The binder, a nanobody, covered a patch of helix, loop and strand on an HTH arsR-type domain-containing protein from Candidatus Bathyarchaeota. The target sequence may represent just one domain.

Target: MRKVRNVKTGLKARTKILFALEKESYNALFLSNISSLSYSVVLYHLNLLKKENIVKRGRKRPYYWLLTGIGQKKLIP

Starting nanobody: QVQLQESGGGLVQAGGSLRLSCTTSGLTLSGYTLSWFRQAPGEEREFVGAIDGGGGRTDYADSVKGRFTISRDNAKNTFYLQMNSLKTEDTAVYYCAAHGPVPRGELEPSYYWGQGTQVTVSS

This is the structural model for those sequences.
């Protein structure tokens, strides 16, 4: 069997952010608050997810983020 | 029912400081993102900065980082913009605003806005 989960800390942060965005669109300040992740960690993962086309960002600050639906198939129910 | 009102604007020399206040009624600050915007004549309204009403985390436009500080006092239903090292390009009408999360699939918050306060920085 392939062991796949290799970046455990980044995977947990990524999952928290994606789970939150399933509910509503949020800015990074609010995401940091509700996920208990630091603001810098939230921004880091949002920008990675944006590069992967998994999330997109609004054009005006404070930037709101939402899921695109691309590459996301199983978020926890 | 929700009202936001700015105060503390005025004329100040470049290099000086000014503190704006936004007094709110009809909302609980901890449930909102609390923001400052500004608008110079003939320009679009521009983001200055924001604070999370519940967590206290802040974000600022690059043009004001290190010079401006947002704070809040939930007991007074008031949040603030401390402006230091002011420049002539900071001259604008400053607006306070509040907004909650947006519905899934949308990127545009619905803001509650103040009426604005003029800040003029002379050289």
């Amino acid at each position: 069997m392939r062991k796949v989960r290799n970046v455990k800390t980044g995977l947990k942060a990524r999952t928290k952010i994606l789970f939150a965005l399933e509910k509503e669109s949020y800015n990074a300040l609010f995401l940091s608050n509700i996920s208990s992740l630091s603001y810098s960690v939230v921004l880091y993962h949002l920008n990675l997810l944006k590069k992967e086309n998994i999330v997109k960002r609004g054009r005006k600050r404070p930037y709101y983020w939402l899921l695109t639906g691309i590459g996301q198939k199983k978020l926890i129910p | 029912q929700v009202q936001l009102q700015e105060s503390g604007g005025g004329l100040v020399q470049a290099g000086g400081s000014l503190r704006l206040s936004c007094t709110t009624s009809g909302l609980t600050l901890s449930g909102y993102t609390l923001s400052w915007f500004r608008q110079a004549p003939g320009e679009e309204r521009e983001f200055v900065g924001a604070i999370d009403g519940g967590g206290g985390r802040t974000d600022y436009a690059d043009s004001v980082k290190g010079r401006f500080t947002i704070s809040r006092d939930n007991a007074k239903n008031t949040f603030y913009l401390q402006m230091n090292s002011l420049k002539t390009e900071d001259t604008a009408v400053y607006y306070c605003a509040a907004h909650g999360p947006v519905p899934r699939g949308e990127l545009e918050p619905s803001y509650y806005w103040g009426q604005g306060t003029q800040v003029t920085v002379s050289s």

Numbering runs sequentially along each chain, not by an antibody scheme. Of the nanobody's three binding loops, CDR1 reached target Asn27, CDR2 met the helical surface around Leu29, Asn33 and Tyr39, and CDR3 spread across Ser25 and Tyr64. All structures and binding effects here came from computation, not experiment. Each design was made from the best so far, called the parent sequence.

## Design 1: p.Arg57Asn and p.His99Asn

Binder Arg57 (CDR2) and His99 (CDR3) hydrogen-bonded to and rested against target Ser32 and Tyr64, respectively. Scored against the parent sequence, the double asparagine variant was predicted to bind better and was carried forward. Both hydrogen bonds survived, and binder Leu107 gained contact with target Lys56. Compact polar side chains may have fitted more easily, though this design could not apportion the credit.

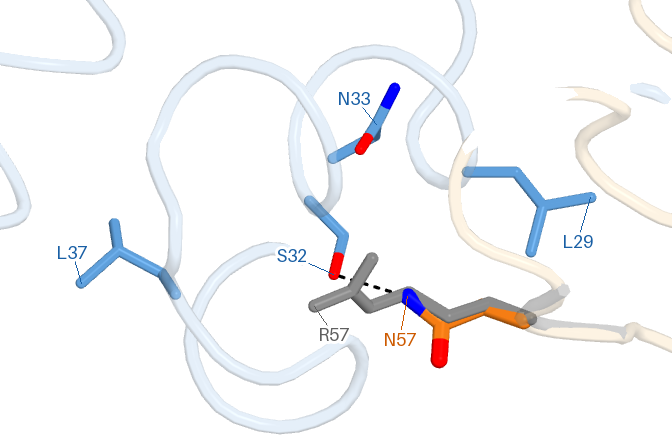
The p.Arg57Asn mutation, with the old side chain gray, the new one orange, and target Leu29, Ser32, Asn33 and Leu37 blue. Only one of the repeated predictions is pictured each time, with dashes for its possible hydrogen bonds; the text follows the consensus of the predictions, so the two can differ.

## Design 2: p.Glu108Pro

Binder Glu108, in CDR3, only grazed target Arg59. Modelling suggested that proline may render the binder far less potent at binding. No reliable complex emerged, perhaps because proline's ring restricted the loop backbone.

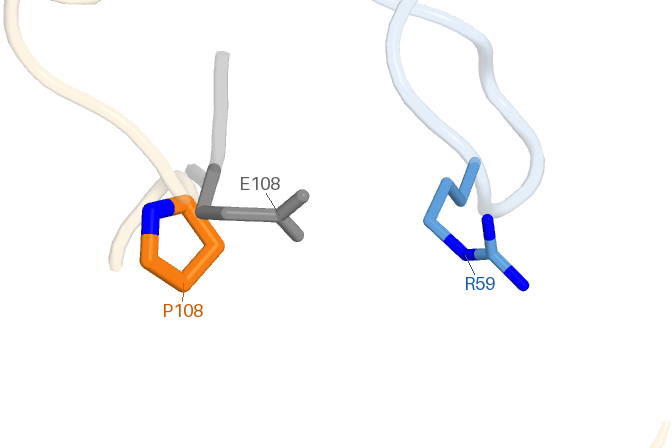
The p.Glu108Pro mutation beside target Arg59.

## Design 3: p.Ile51Asp

Binder Ile51, in CDR2, scarcely reached target Leu29. With aspartate, predicted affinity decreased sharply, and the binder could not be placed with confidence. This position usually faces the nanobody's core, where a charge would probably disturb the fold.

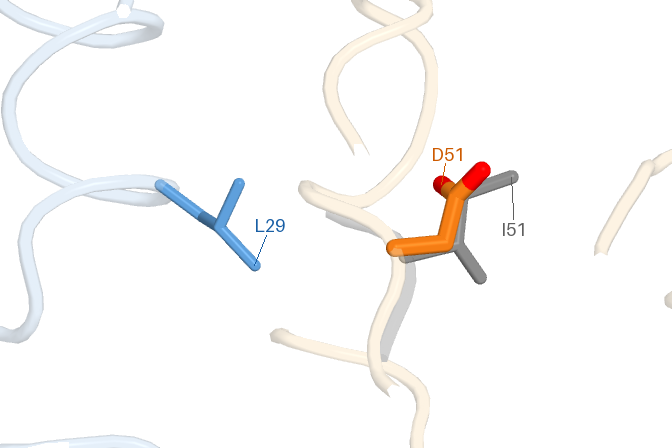
The p.Ile51Asp mutation beside target Leu29.

## Design 4: p.Pro101Glu

Binder Pro101, in CDR3, lay against target Glu24 and Tyr26. The glutamate variant's computed binding was judged far worse. Its placement was uncertain, but glutamate plausibly sacrificed both ring packing and loop rigidity while bringing a like charge near target Glu24.

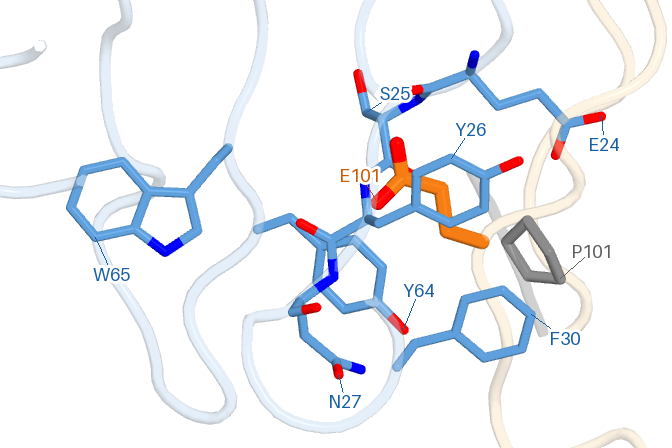
The p.Pro101Glu variant laid onto the parent's pose, with target Glu24, Tyr26 and Phe30.

## Design 5: p.Pro103Tyr and p.Leu107Met

In CDR3, Pro103 brushed target Ser25, while binder Leu107 covered target Lys56, Arg57, Gly58, Tyr64, Trp65 and Leu66. Together, the mutations were predicted to weaken binding. Tyrosine only skimmed target Glu24 and Ser25, and methionine retained just Lys56, Gly58 and Leu66. Either reduced packing or the loss of proline's stiffness could have contributed.

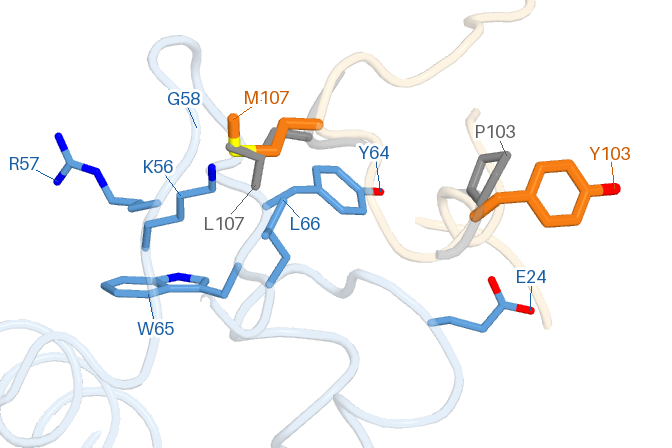
The p.Pro103Tyr and p.Leu107Met mutations with target Glu24, Lys56, Gly58, Tyr64 and Leu66.

## Design 6: p.Ser35Ile

Binder Ser35, in CDR1, made only marginal contact with target Pro62. The isoleucine variant's predicted affinity increased, and it became the parent sequence. Isoleucine settled against that proline, probably giving its nonpolar ring a better partner than a small hydroxyl group.

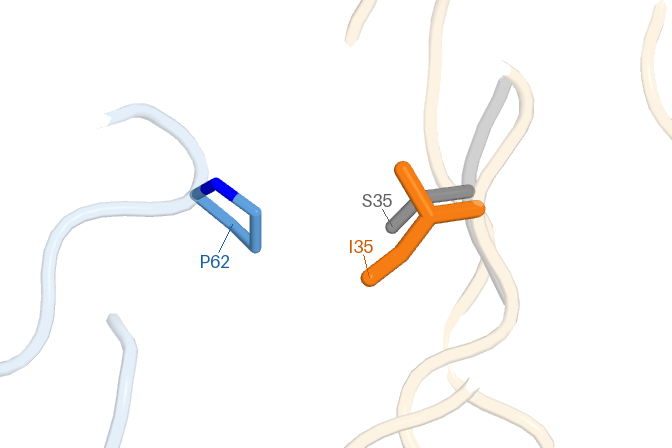
The p.Ser35Ile mutation beside target Pro62.

## Design 7: p.Ile35Ser and p.Ser110Arg

Binder Ile35 rested on target Pro62, whereas CDR3 Ser110 had no consistent partner. Modelled binding was judged about equivalent, so the parent sequence stayed. Arg110 found no partner either, binder Ser35 and Phe47 lacked packing against target Pro62, and binder Tyr60 lost its bond to target Arg61. New contacts may have compensated: binder Pro109 met target Lys60, and binder Tyr111 hydrogen-bonded to the backbone of target Arg61.

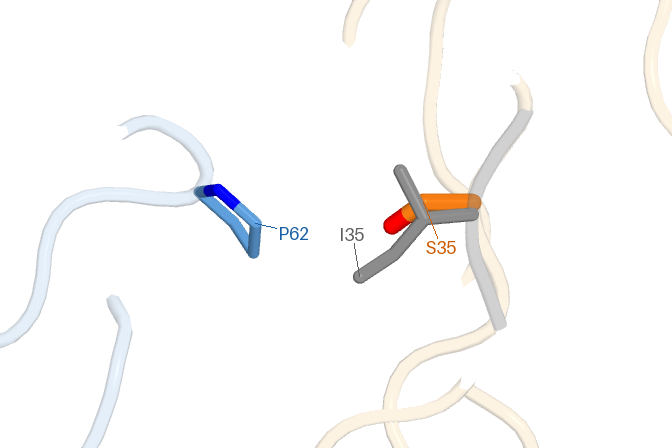
The p.Ile35Ser mutation beside target Pro62.

## Design 8: p.Asn99His and p.Ser110Arg

Binder Asn99 hydrogen-bonded to and leaned on target Tyr64; binder Ser110 had no lasting contact. The calculations suggested that this pair may make binding less potent. Histidine only grazed target Asn27 and Pro62, and arginine remained unengaged. Binder Val102 and Glu106 also lost contacts with target Ser25, as did binder Leu107 with target Arg57, suggesting that CDR3 had shifted.

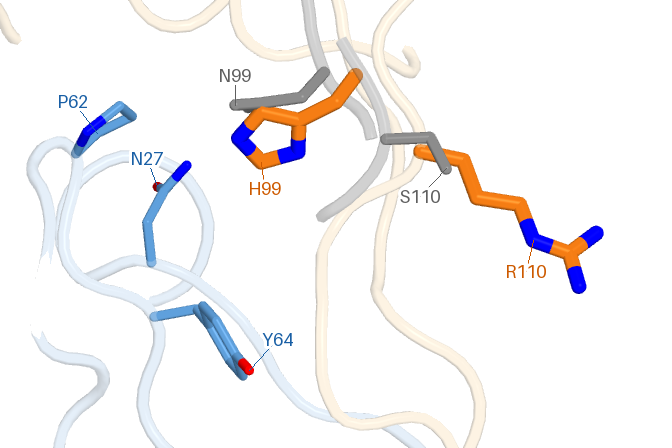
The p.Asn99His and p.Ser110Arg mutations with target Asn27, Pro62 and Tyr64.

## Design 9: p.Leu29Phe and p.Asn99His

The binder's own Leu29, in CDR1, had no persistent target contact, while its Asn99 engaged target Tyr64. Predicted affinity decreased greatly. Histidine lay against the tyrosine without hydrogen bonding. Phenylalanine did not engage the target, so the contacts left the size of the drop unexplained.

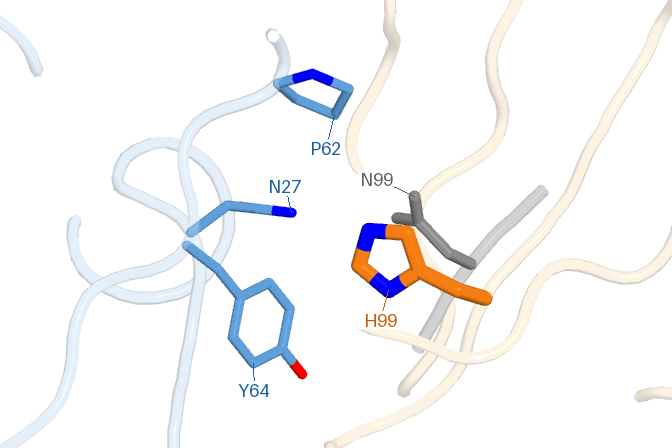
The p.Asn99His mutation with target Asn27, Pro62 and Tyr64.

## Design 10: p.Asn99His

Here binder Asn99, the partner of target Tyr64, changed alone. Computed binding was judged worse. Histidine lost the hydrogen bond and merely brushed target Asn27 and Pro62. This supported a contribution from Asn99 in design 1, and implied that p.Leu29Phe had deepened the loss in design 9.

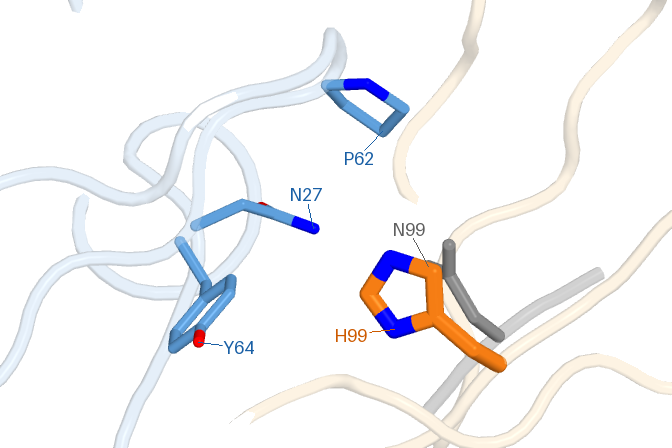
The p.Asn99His mutation near target Asn27, Pro62 and Tyr64.

## Design 11: p.Gly55Ala and p.Val102Ile

CDR2 Gly55 skimmed target Asn33. CDR3 Val102 sat against target Ser25 and Tyr64, sharing a backbone-to-backbone hydrogen bond with the serine. The mutations were predicted to leave binding about equally potent and were not kept. Alanine packed against target Asn33, isoleucine preserved valine's contacts, and the backbone of binder Pro103 bonded to target Ser25. Added contacts thus did not guarantee improvement.

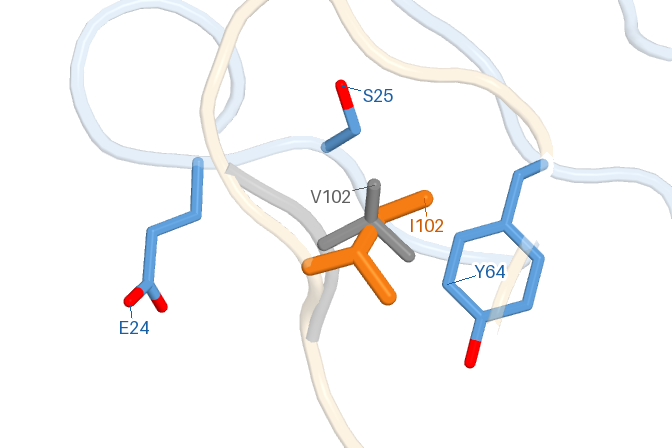
The p.Val102Ile mutation with target Glu24, Ser25 and Tyr64.

## Design 12: p.Ile35Asp

Binder Ile35 lay against target Pro62. With aspartate, computed affinity fell steeply, and no dependable binding arrangement appeared. Burying a charge against a nonpolar ring was probably much costlier than placing neutral serine there.

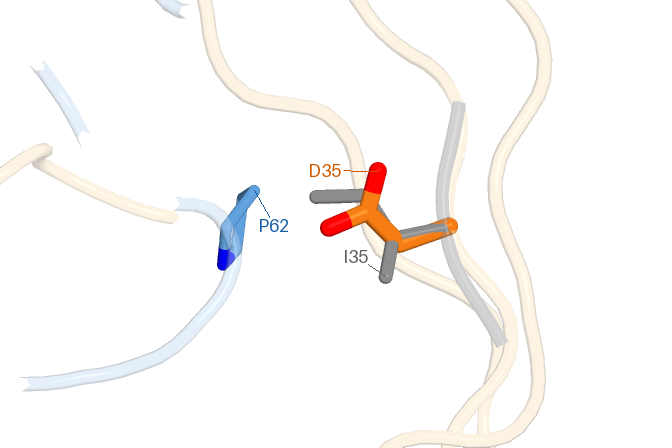
The p.Ile35Asp mutation beside target Pro62.

## Design 13: p.Asp59Ile

Binder Asp59, in CDR2, contacted target Leu29, hydrogen-bonded to Tyr39 and formed a salt bridge with Arg61. The isoleucine variant's predicted binding was judged far worse. The complex could not be modelled confidently, plausibly because a hydrocarbon side chain could supply neither polar interaction.

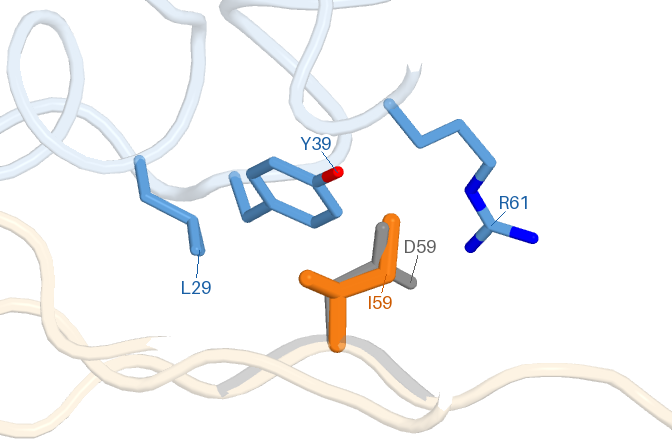
The p.Asp59Ile variant laid onto the parent's pose, with target Leu29, Tyr39 and Arg61.

## Design 14: p.Asn99Ile

Binder Asn99 offered target Tyr64 both packing and a hydrogen bond. Modelling indicated that isoleucine may render the binder less potent. It rested against target Pro62 and Tyr64, but nonpolar contact apparently could not replace the bond.

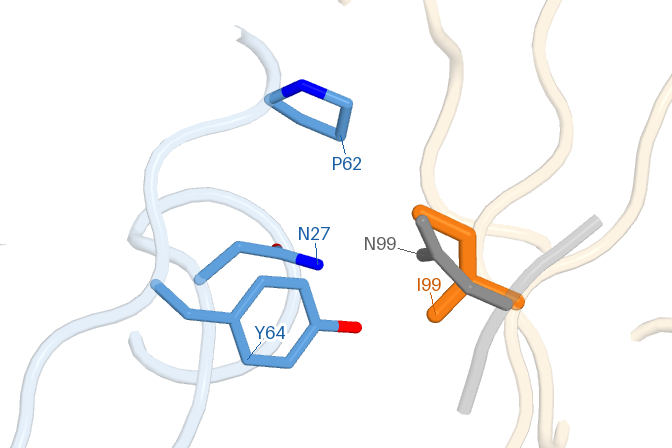
The p.Asn99Ile mutation with target Asn27, Pro62 and Tyr64.

## Design 15: p.Val102Leu

Binder Val102 touched target Ser25 and Tyr64. The leucine variant's predicted affinity increased, making it the parent sequence. Leucine kept the backbone bond to Ser25 and the packing against Tyr64, though binder Asn99 no longer leaned on that ring. The backbones of binder Pro103 and Gly105 gained hydrogen bonds to target Ser25. Leucine branches farther from the backbone than valine or isoleucine, which may have let the loop settle better.

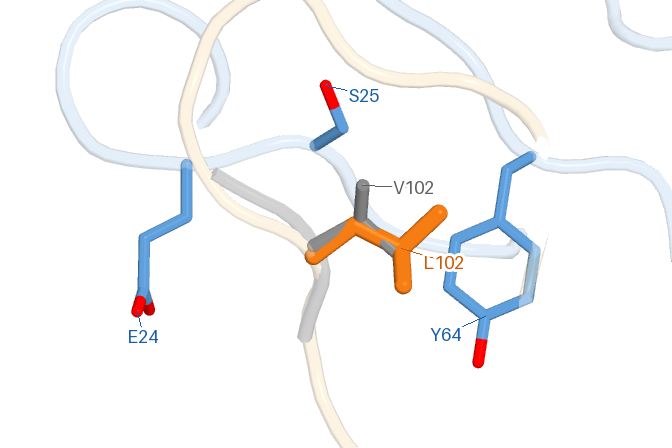
The p.Val102Leu mutation with target Glu24, Ser25 and Tyr64.

## Design 16: p.Leu107Asn

Binder Leu107 spanned target Lys56 to Gly58 and Tyr64 to Leu66. The asparagine variant's modelled binding was judged roughly equivalent, and leucine stayed. Asparagine retained target Gly58, Tyr64 and Leu66, while binder Asn99 and Gly105 lost their hydrogen bonds. The contacts did not explain this tolerance.

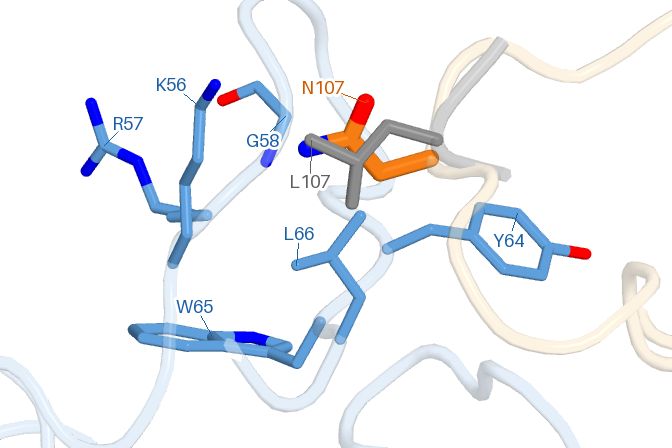
The p.Leu107Asn mutation with target Lys56 to Gly58 and Tyr64 to Leu66.

## Design 17: p.Leu102Thr

Binder Leu102 bonded through its backbone to target Ser25 and pressed against Tyr64. Threonine was predicted to make binding far less potent. Both contacts persisted, and binder Asn99 regained packing against the tyrosine, but binder Pro103 lost its bond to target Ser25 and binder Leu107 left Tyr64. A polar side chain branching next to the backbone may have unsettled the loop.

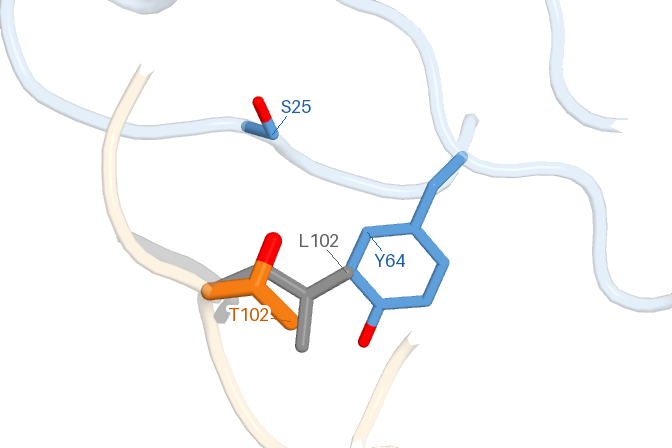
The p.Leu102Thr mutation with target Ser25 and Tyr64.

## Design 18: p.Leu102Ser

The same binder leucine, contacting target Ser25 and Tyr64, became serine. Computed affinity decreased. The direct contacts again survived, but binder Asn99 and Pro103 lost hydrogen bonds, and binder Leu107 lost target Tyr64. Serine's milder penalty than threonine's suggested that polarity and branching near the backbone each carried a cost.

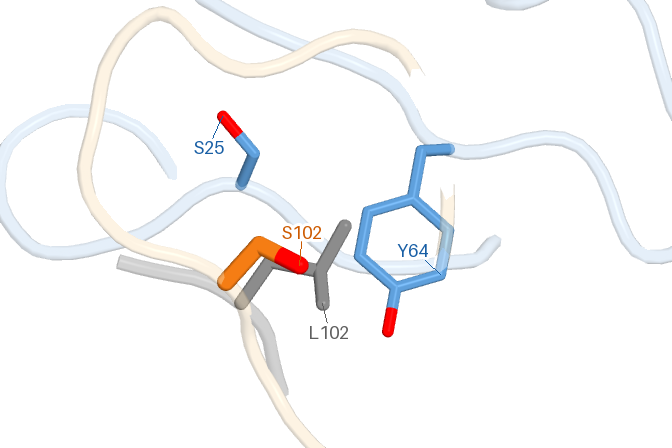
The p.Leu102Ser mutation with target Ser25 and Tyr64.

## Design 19: p.Thr33Pro and p.Pro109Leu

CDR1 Thr33 hydrogen-bonded to target Asn27, and CDR3 Pro109 rested on target Tyr64. Predicted binding was judged far worse, with no trustworthy placement. Losing threonine's hydroxyl or reshaping either loop could have been responsible; the mutations were not tested separately.

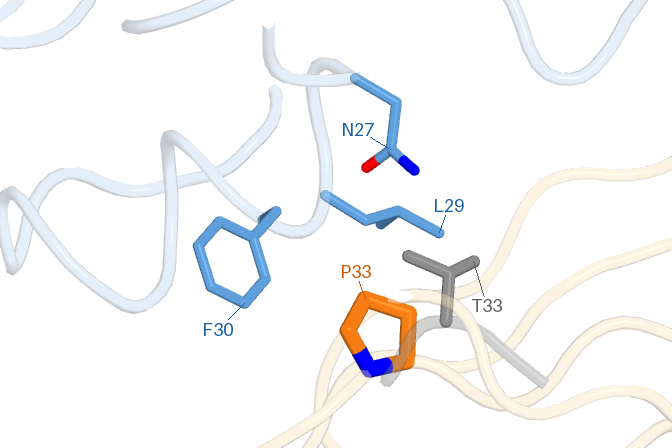
The p.Thr33Pro mutation with target Asn27, Leu29 and Phe30.

## What the predictions favored

The best overall was design 15, carrying p.Ser35Ile, p.Arg57Asn, p.His99Asn and p.Val102Leu. It was predicted to bind far better than the starting nanobody, with moderate confidence in its modelled interface.

Final nanobody: QVQLQESGGGLVQAGGSLRLSCTTSGLTLSGYTLIWFRQAPGEEREFVGAIDGGGGNTDYADSVKGRFTISRDNAKNTFYLQMNSLKTEDTAVYYCAANGPLPRGELEPSYYWGQGTQVTVSS

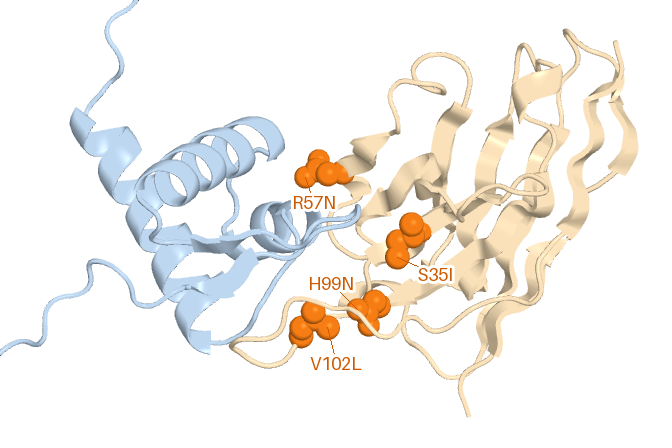
The final complex, with the target pale blue, the binder pale orange and side chains differing from the start as orange spheres.

The predictions favored a nonpolar side chain at binder position 35 against target Pro62, a compact hydrogen-bonding asparagine at 99 for target Tyr64, and leucine at 102, with the surrounding CDR3 backbone bonded to target Ser25. They also favored keeping binder Asp59 for target Tyr39 and Arg61, and binder Pro101 against target Glu24, Tyr26 and Phe30. Binder Thr33 and Asn57 supplied hydrogen bonds whose individual value remained untested, while position 107 tolerated asparagine despite leucine's broad contacts.

On the binder, the predictions argued against acidic residues at 35, 51 and 101, isoleucine at 59, histidine or isoleucine at 99, small polar residues at 102, and proline at 108. Even positions that hardly met the target mattered, probably by holding the binding loops in shape.